# Where a Small Binder Meets a DNA Glycosylase

The target is the G/U mismatch-specific DNA glycosylase, an enzyme that removes mispaired bases from DNA. The binder is a 65-residue minibinder. Here are the two chains, each numbered from its first residue.

Target sequence: MSFTRAELESFRDAEVADLIGPGCRLLFVGINPGLWTAATGAHFARPGNRFYPALLAAGIIERPIDPTAGMSDADREHLIERGVGITNLAPRATAKADELTGEELAVGAERLRTVVRDTTPRVVAVAGITAYRTAFGERAAKKGKQPRDLEGAELWLVPNPSGLNAHETVATLAASYREAAIEAGIVSG

Starting binder: EYEYSAEDKLYLAAMEAFRAQREAESGGRGFKPFYELDEDEFEEAEDEFEDWMMENYEEFEEQNQ

A model of the two together, with the target as the first chain:
Amino acid sequence: MSFTRAELESFRDAEVADLIGPGCRLLFVGINPGLWTAATGAHFARPGNRFYPALLAAGIIERPIDPTAGMSDADREHLIERGVGITNLAPRATAKADELTGEELAVGAERLRTVVRDTTPRVVAVAGITAYRTAFGERAAKKGKQPRDLEGAELWLVPNPSGLNAHETVATLAASYREAAIEAGIVSG
Amino acid sequence: EYEYSAEDKLYLAAMEAFRAQREAESGGRGFKPFYELDEDEFEEAEDEFEDWMMENYEEFEEQNQ
Repeated sequence: MSFTRAELESFRDAEVADLIGPGCRLLFVGINPGLWTAATGAHFARPGNRFYPALLAAGIIERPIDPTAGMSDADREHLIERGVGITNLAPRATAKADELTGEELAVGAERLRTVVRDTTPRVVAVAGITAYRTAFGERAAKKGKQPRDLEGAELWLVPNPSGLNAHETVATLAASYREAAIEAGIVSG
Repeated sequence: EYEYSAEDKLYLAAMEAFRAQREAESGGRGFKPFYELDEDEFEEAEDEFEDWMMENYEEFEEQNQ
């Protein structure tokens, strides 16, 4: 399914609901929804995004999920049954990340603490080093497990799954996501 | 093995074209090939891709009919 330029722009500032169910063990945190995600209601929905291919290659999900036309109830239920949740630091959709204010990112870090307290995942995996550094004030943070917990959950930085990320492949993303998933108890080490 | 949809393939091709354009312009002011970008620089390039894709989407869609 494709959208016209005007259709995508019409979703600017729309808010996208989290995908979190009972028994969440691994909570992925994006920066904020893009316009494609807002248009479909599915997280990481821009075509070419490697999030769901990486989840499959990591063994986190057991069959392909294609979000580009929106997420089916069966796919959403599969993620929940596997213990996977998805949220964002800010819920507001933009075309570019720099449209978010520093205030929105700071508020987002506090909102994430509330989400983690309410859902009690074992691992929180933030997919975006720059957003993490800004939201948490941790300018030297590196990928991997962080030295501090977030509301009792292990805190991890994992690579951005964008198809533009030249530093990663589906295989290297999957390896990083699998490390976090092992700690969350979703896949065996 | 993950199976890409037609729309995924379109976007991956557009991303390759954008990366190739940026590499061809490298050595000018401020441009680096994608493989040389750090994580912060990558996020900026992603924003630039969105603008580029908005301007070029219809051409890529036509080429893939």

Look at the site first. The target offers greasy and flat surfaces at W36, P47, I129 and L164, and charged side chains at R5, R46, K96, D98 and R133. Much of the rest is loop, where backbone groups are open to hydrogen bonds. The binder brings two helices joined by a loop. At the start, the model cannot settle on how it docks.

Keep one caution in mind: every structure and every outcome here is computed, and no experiment has tested any of it.

Each candidate is compared with the best design so far, and replaces it only if predicted to bind better.

## 1. E7->M, L37->M, F49->M

Q: Three methionines go in: at 7 in helix 1, 37 in the loop and 49 in helix 2. The starting pose is too uncertain to say what the old residues touch. Do these substitutions weaken binding?

A: No, predicted binding looks about unchanged, and the starting design stays. In the model, M7 lies against the target's M1 and P47, and the backbone of M37 hydrogen-bonds to H167. M49 finds no lasting partner. Perhaps the new greasy contact is simply too little to matter.

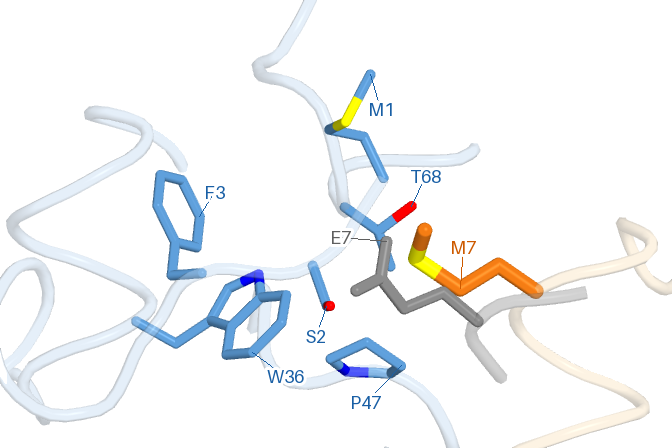
E7->M in close-up, with the old side chain gray, the new one orange, and the target's M1, S2, F3, W36, P47 and T68 blue. These views use one predicted model apiece and draw its polar contacts as dashes; only those that persist from model to model count as bonds in the text.

## 2. E43->D

Q: Position 43 is in helix 2, and its old contacts are again unknown. Aspartate keeps glutamate's negative charge on a shorter side chain. I would like to ask, if you don't mind, whether E43->D is bad news for the binding of the binder.

A: No, it's very good news: the predicted gain is large, and this candidate becomes the best design so far. Yet D43 only grazes the target's T130. The shorter side chain may fit better, but so light a contact doesn't explain so large a change.

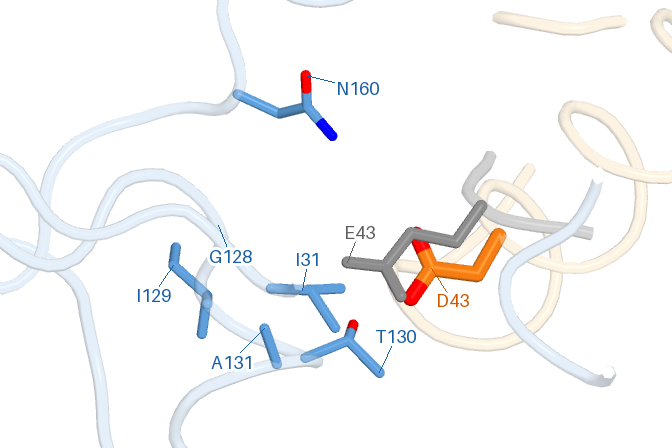
E43->D in close-up, with the target's I31, G128, I129, T130, A131 and N160.

## 3. L10->M

Q: L10, in helix 1, has no lasting contact with the target. Claim: the L10->M variant and the best design so far bind the target about equally. True or false?

A: False; the variant is predicted to bind better, and it takes over as the best design so far. M10 still touches nothing lasting. The new contacts are elsewhere: the binder's E39 meets the target's I129, and its Y57 meets T4 and R5. The substitution may act indirectly, through a small shift in the binder, but the contacts don't show how.

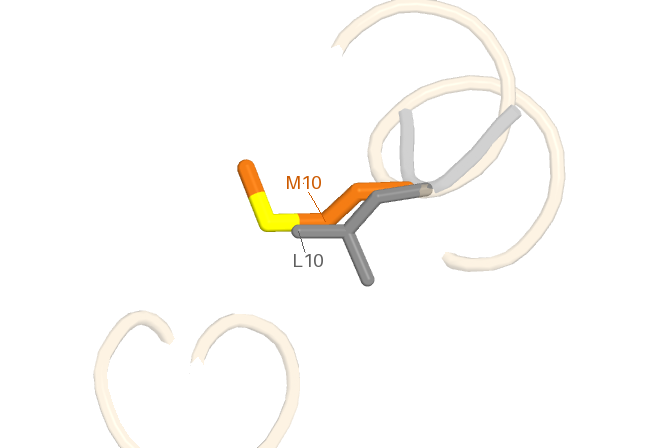
L10->M in close-up, where no target residue is close enough to be drawn.

## 4. M15->S

Q: M15, in helix 1, lies against the target's G163 and L164. Serine is short and polar. Would you keep the M15->S variant or drop it?

A: Drop it; predicted binding suffers badly, and the best design so far stands. S15 loses G163 and just reaches L164. The likely reason is that serine is too small and too polar to replace methionine's greasy contact.

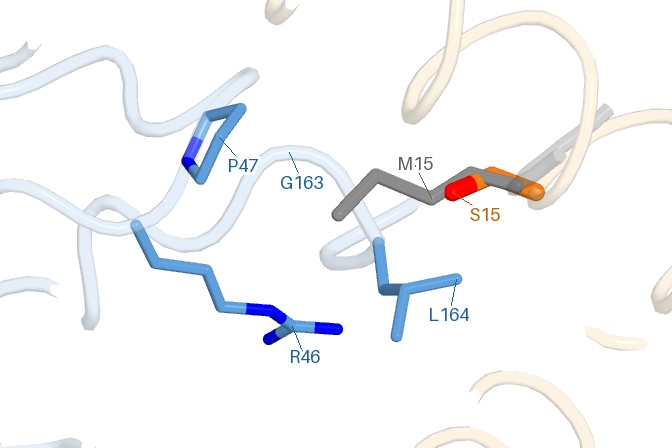
M15->S in close-up, with the target's R46, P47, G163 and L164.

## 5. A6->K, L12->F, Y35->H

Q: In helix 1, A6 touches nothing lasting and L12 rests on the target's G48. In the loop, the backbone of Y35 hydrogen-bonds to H167. Does changing all three weaken binding?

A: No, the model expects stronger binding, and the trio is carried forward. F12 still rests on G48, K6 remains without a lasting partner, and H35 has only slight contact with A166 and H167, its backbone bond gone. Phenylalanine's larger greasy surface may help at G48, but the three substitutions arrive together, so none can take the credit.

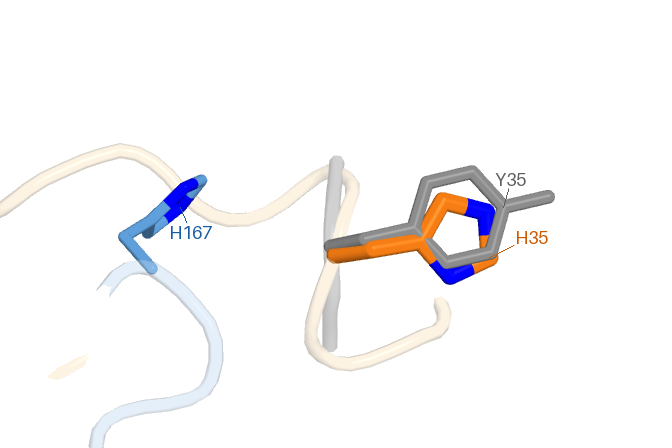
Y35->H in close-up, with the target's H167.

## 6. E39->R

Q: E39 opens helix 2 and lies against the target's I129. Arginine reverses its charge. I would like to ask whether E39->R is bad news for the binder.

A: Yes, it's very bad news in the prediction, and the variant is dropped. R39 still covers I129, so that contact isn't what fails. Elsewhere, the binder's E50 gains contact with R46, while its D47 loses A97. A likely cause is charge: the new arginine sits in a neighborhood that includes the target's positive R133.

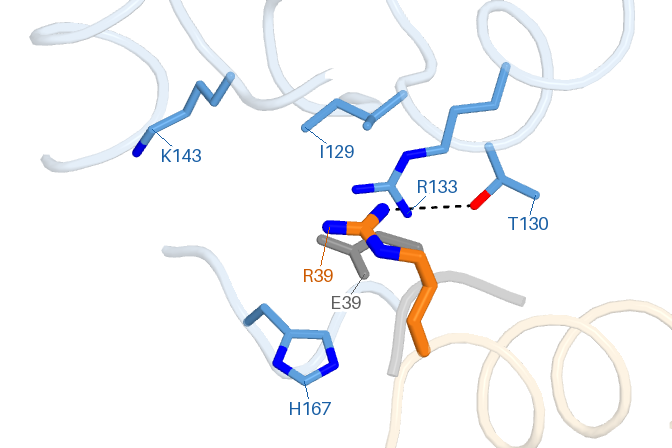
E39->R in close-up, with the target's I129, T130, R133, K143 and H167.

## 7. D47->W

Q: D47, in helix 2, lies along the target's K96, A97 and D98, and its side chain hydrogen-bonds to the backbone of A97 and D98. Its charge also sits close to D98's like charge. Claim: the D47->W variant and the best design so far bind about equally. True or false?

A: False; the variant is predicted to bind far worse, and it goes no further. The model no longer finds a dependable docking, so W47 has no contacts to report. Tryptophan is probably too bulky here, and it cannot replace aspartate's paired backbone bonds.

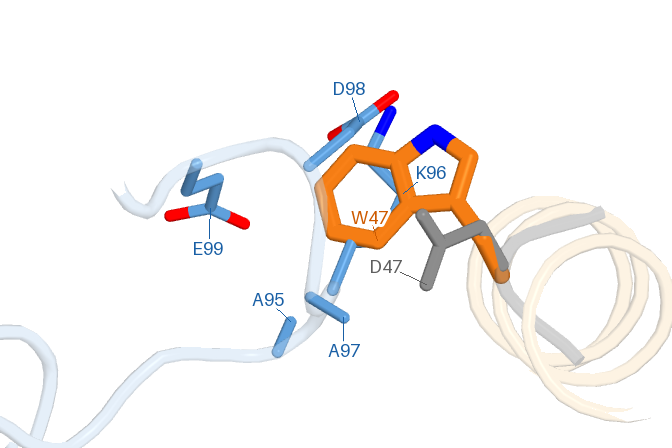
D47->W laid onto the earlier design's pose, with the target's A95, K96, A97, D98 and E99.

## 8. D47->N

Q: The same D47, with the same contacts, now becomes asparagine: similar in size, but uncharged. Would you keep the D47->N variant or drop it?

A: Either way; predicted binding hardly shifts, so the best design so far keeps D47. N47 stays against K96 and D98, and hydrogen-bonds to A97's backbone and to D98 itself. The binder's F18 also reaches L164. Losing the like-charge clash may offset losing the bond to D98's backbone.

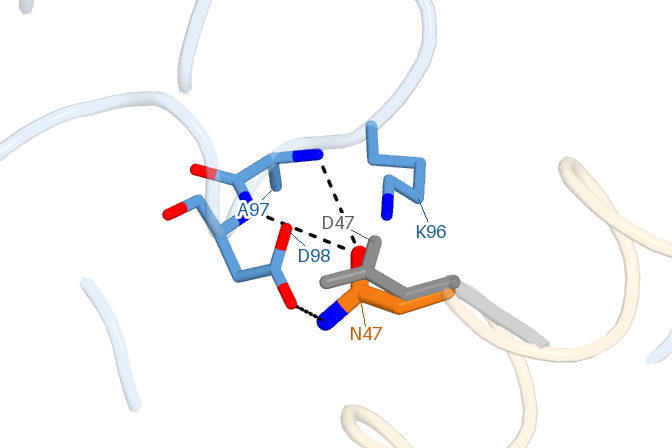
D47->N in close-up, with the target's K96, A97 and D98.

## 9. F42->M, D47->N, E50->S

Q: Three helix 2 residues change. F42 covers the target's S162, L164 and N165; D47 holds K96, A97 and D98; E50 forms a salt bridge with R46 and touches A95 and K96. Do the substitutions weaken binding?

A: No, the model sees roughly equal binding, and the best design so far stays. M42 keeps L164 and N165, and N47 keeps its hydrogen bonds to this stretch. S50 gives up the salt bridge for a bond to A95's backbone, while the binder's E39 forms a salt bridge with R133. Gains and losses may balance, but the bundle can't show which matter.

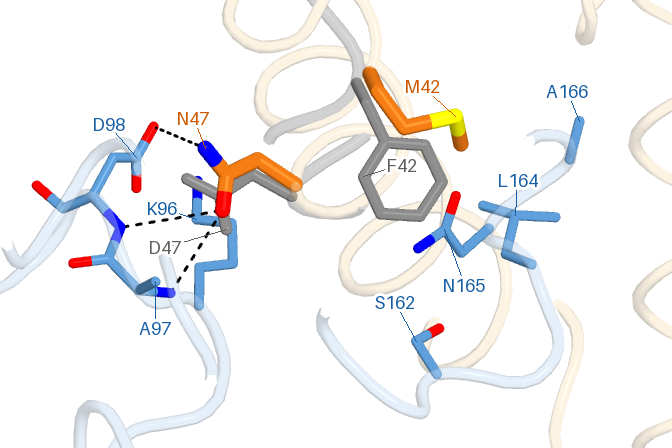
D47->N and F42->M in close-up, with the target's K96, A97, D98, S162, L164, N165 and A166.

## 10. E3->P, F42->M, D47->N

Q: The 42 and 47 substitutions return, and E50 stays. The newcomer is at E3, in the opening loop, which touches nothing lasting; F42 and D47 hold the contacts just described. I would like to ask whether this set is bad news for binding.

A: No, it's good news: predicted binding improves, and all three are carried forward. P3 rests on the target's P64, and the binder's neighboring Y4 meets P53. M42 keeps L164 and N165, N47 bonds to A97's backbone and to D98, and F18 reaches L164. Proline's greasy surface plausibly suits P64, but E3->P is never tried alone.

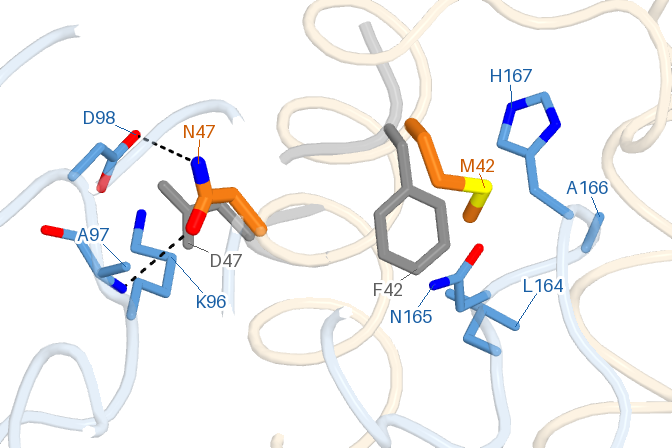
D47->N and F42->M in close-up, with the target's K96, A97, D98, L164, N165, A166 and H167.

## 11. H35->D

Q: H35, in the loop, has only slight contact with the target's A166 and H167. Claim: the H35->D variant and the best design so far bind about equally. True or false?

A: True, about equally, as far as the model can tell; H35 stays. D35 has the same slight contact, though the binder's R19 now meets L164. With so little contact before or after, the side chain here probably matters little.

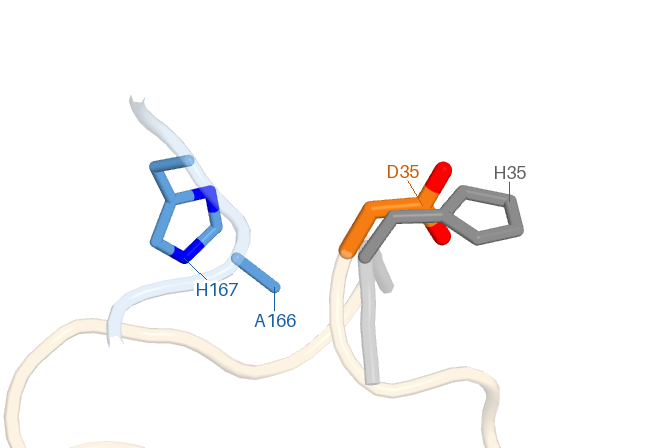
H35->D in close-up, with the target's A166 and H167.

## 12. H35->D, E39->D, E58->D

Q: H35 is joined by two helix 2 residues: E39, against the target's I129, and E58, which forms a salt bridge with R5. Would you keep this triple variant or drop it?

A: Either way; no real shift is predicted, and the best design so far stays. D39 keeps I129 and adds a salt bridge with R133. D58, one carbon shorter, only just reaches R5 and loses its salt bridge. One charge pair may make up for the other.

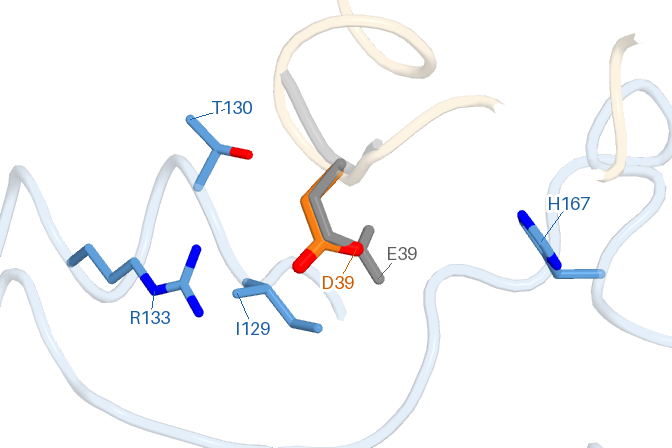
E39->D in close-up, with the target's I129, T130, R133 and H167.

## 13. S26->A, E39->D, E48->M

Q: S26, in the loop, and E48, in helix 2, touch nothing lasting; E39 lies against the target's I129. Does this set weaken binding?

A: No, the prediction is about level, and nothing is carried forward. A26 and M48 remain without lasting contacts, which fits their having little effect. D39 again keeps I129 and pairs with R133.

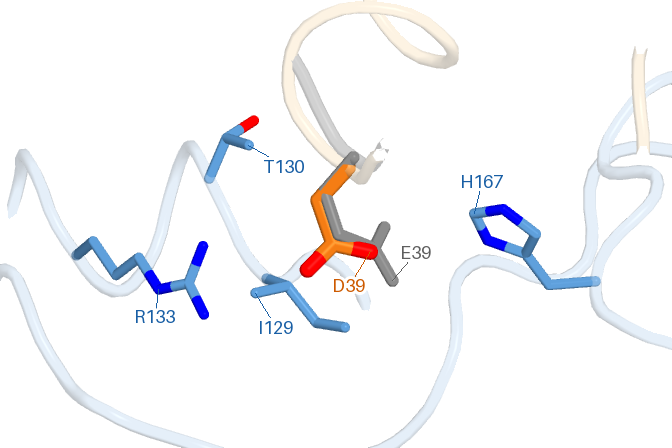
E39->D in close-up within this set, with the target's I129, T130, R133 and H167.

## 14. A45->G

Q: A45, in helix 2, just meets the target's L164. Glycine removes only a methyl group. I would like to ask whether A45->G is bad news for the binder.

A: Yes, surprisingly bad: a large predicted loss, so A45 stays. G45 meets L164 as lightly as before, but contacts shift elsewhere. The binder's E7 loses T68, its Y11 loses W36, and its M42 trades L164 for A166. Glycine makes helices more flexible, so a looser helix 2 is a reasonable suspicion.

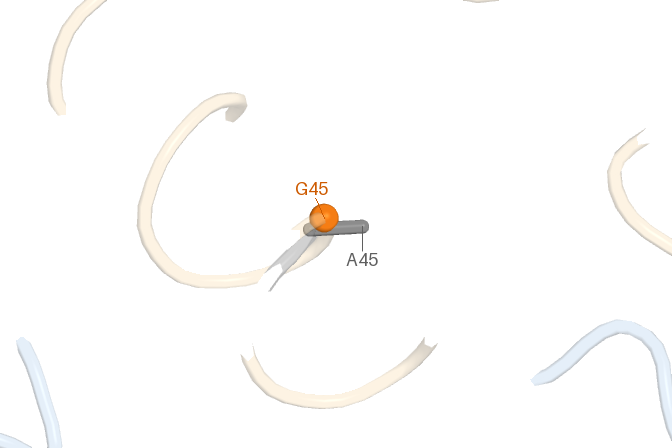
A45->G in close-up, where no target residue is close enough to be drawn.

## 15. E39->D

Q: Now E39->D stands alone, at the residue covering the target's I129. Claim: this variant and the best design so far bind about equally. True or false?

A: True, about equally by prediction, so E39 stays. D39 pairs with R133 but loses I129. A charge contact gained for a greasy one lost may explain the balance.

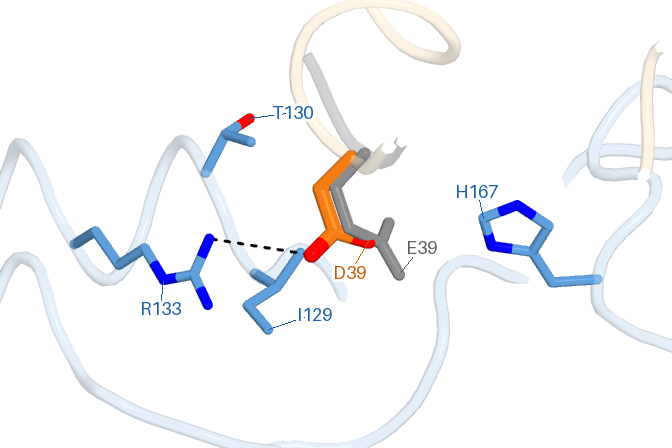
E39->D alone in close-up, with the target's I129, T130, R133 and H167.

## What this target wants

The overall best is the candidate with E3->P, F42->M and D47->N, built on the earlier gains. It is predicted to bind far better than the start.

Final binder: EYPYSKEDKMYFAAMEAFRAQREAESGGRGFKPFHELDEDEMDEAENEFEDWMMENYEEFEEQNQ

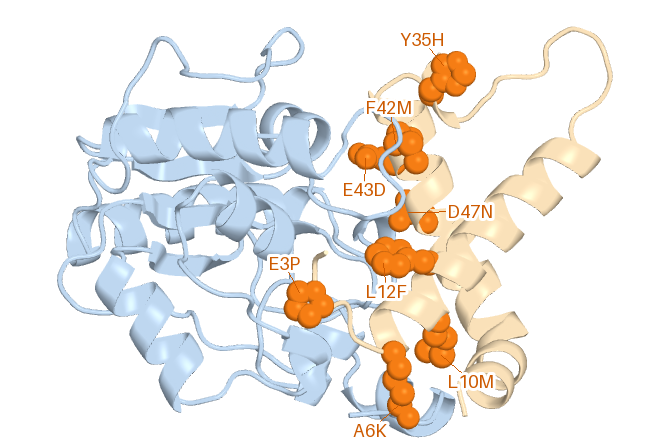
The whole final complex, with the target pale blue, the binder pale orange, and the side chains that differ from the start as orange spheres.

So what do the predictions favor? In helix 1, a long greasy side chain at 15, against the target's G163 and L164; serine there costs a great deal. Y11 lies against W36, R46 and P47, and F12 on G48, though Y11 is never varied and F12 arrives in a bundle.

In helix 2, position 47 wants a compact hydrogen-bonding side chain for the A97 and D98 stretch: aspartate and asparagine both serve, tryptophan does not. Position 39 accepts either acid, near I129 and R133, but not arginine. Position 43 favors aspartate over glutamate, and 45 alanine over glycine. At 42, methionine appears only in bundles, so its own effect is unknown.

Salt bridges from E46 and E50 to R46, D51 to K96 and E58 to R5 suit the target's positive charges. Still, bundles that lose the one at 50 or 58 show no clear predicted cost, so neither looks indispensable.

Avoid, then, shrinking the greasy contact at 15, forcing bulk in at 47, placing positive charge at 39, or putting glycine in the middle of helix 2. And remember L10->M: a residue that touches nothing can still shift the prediction.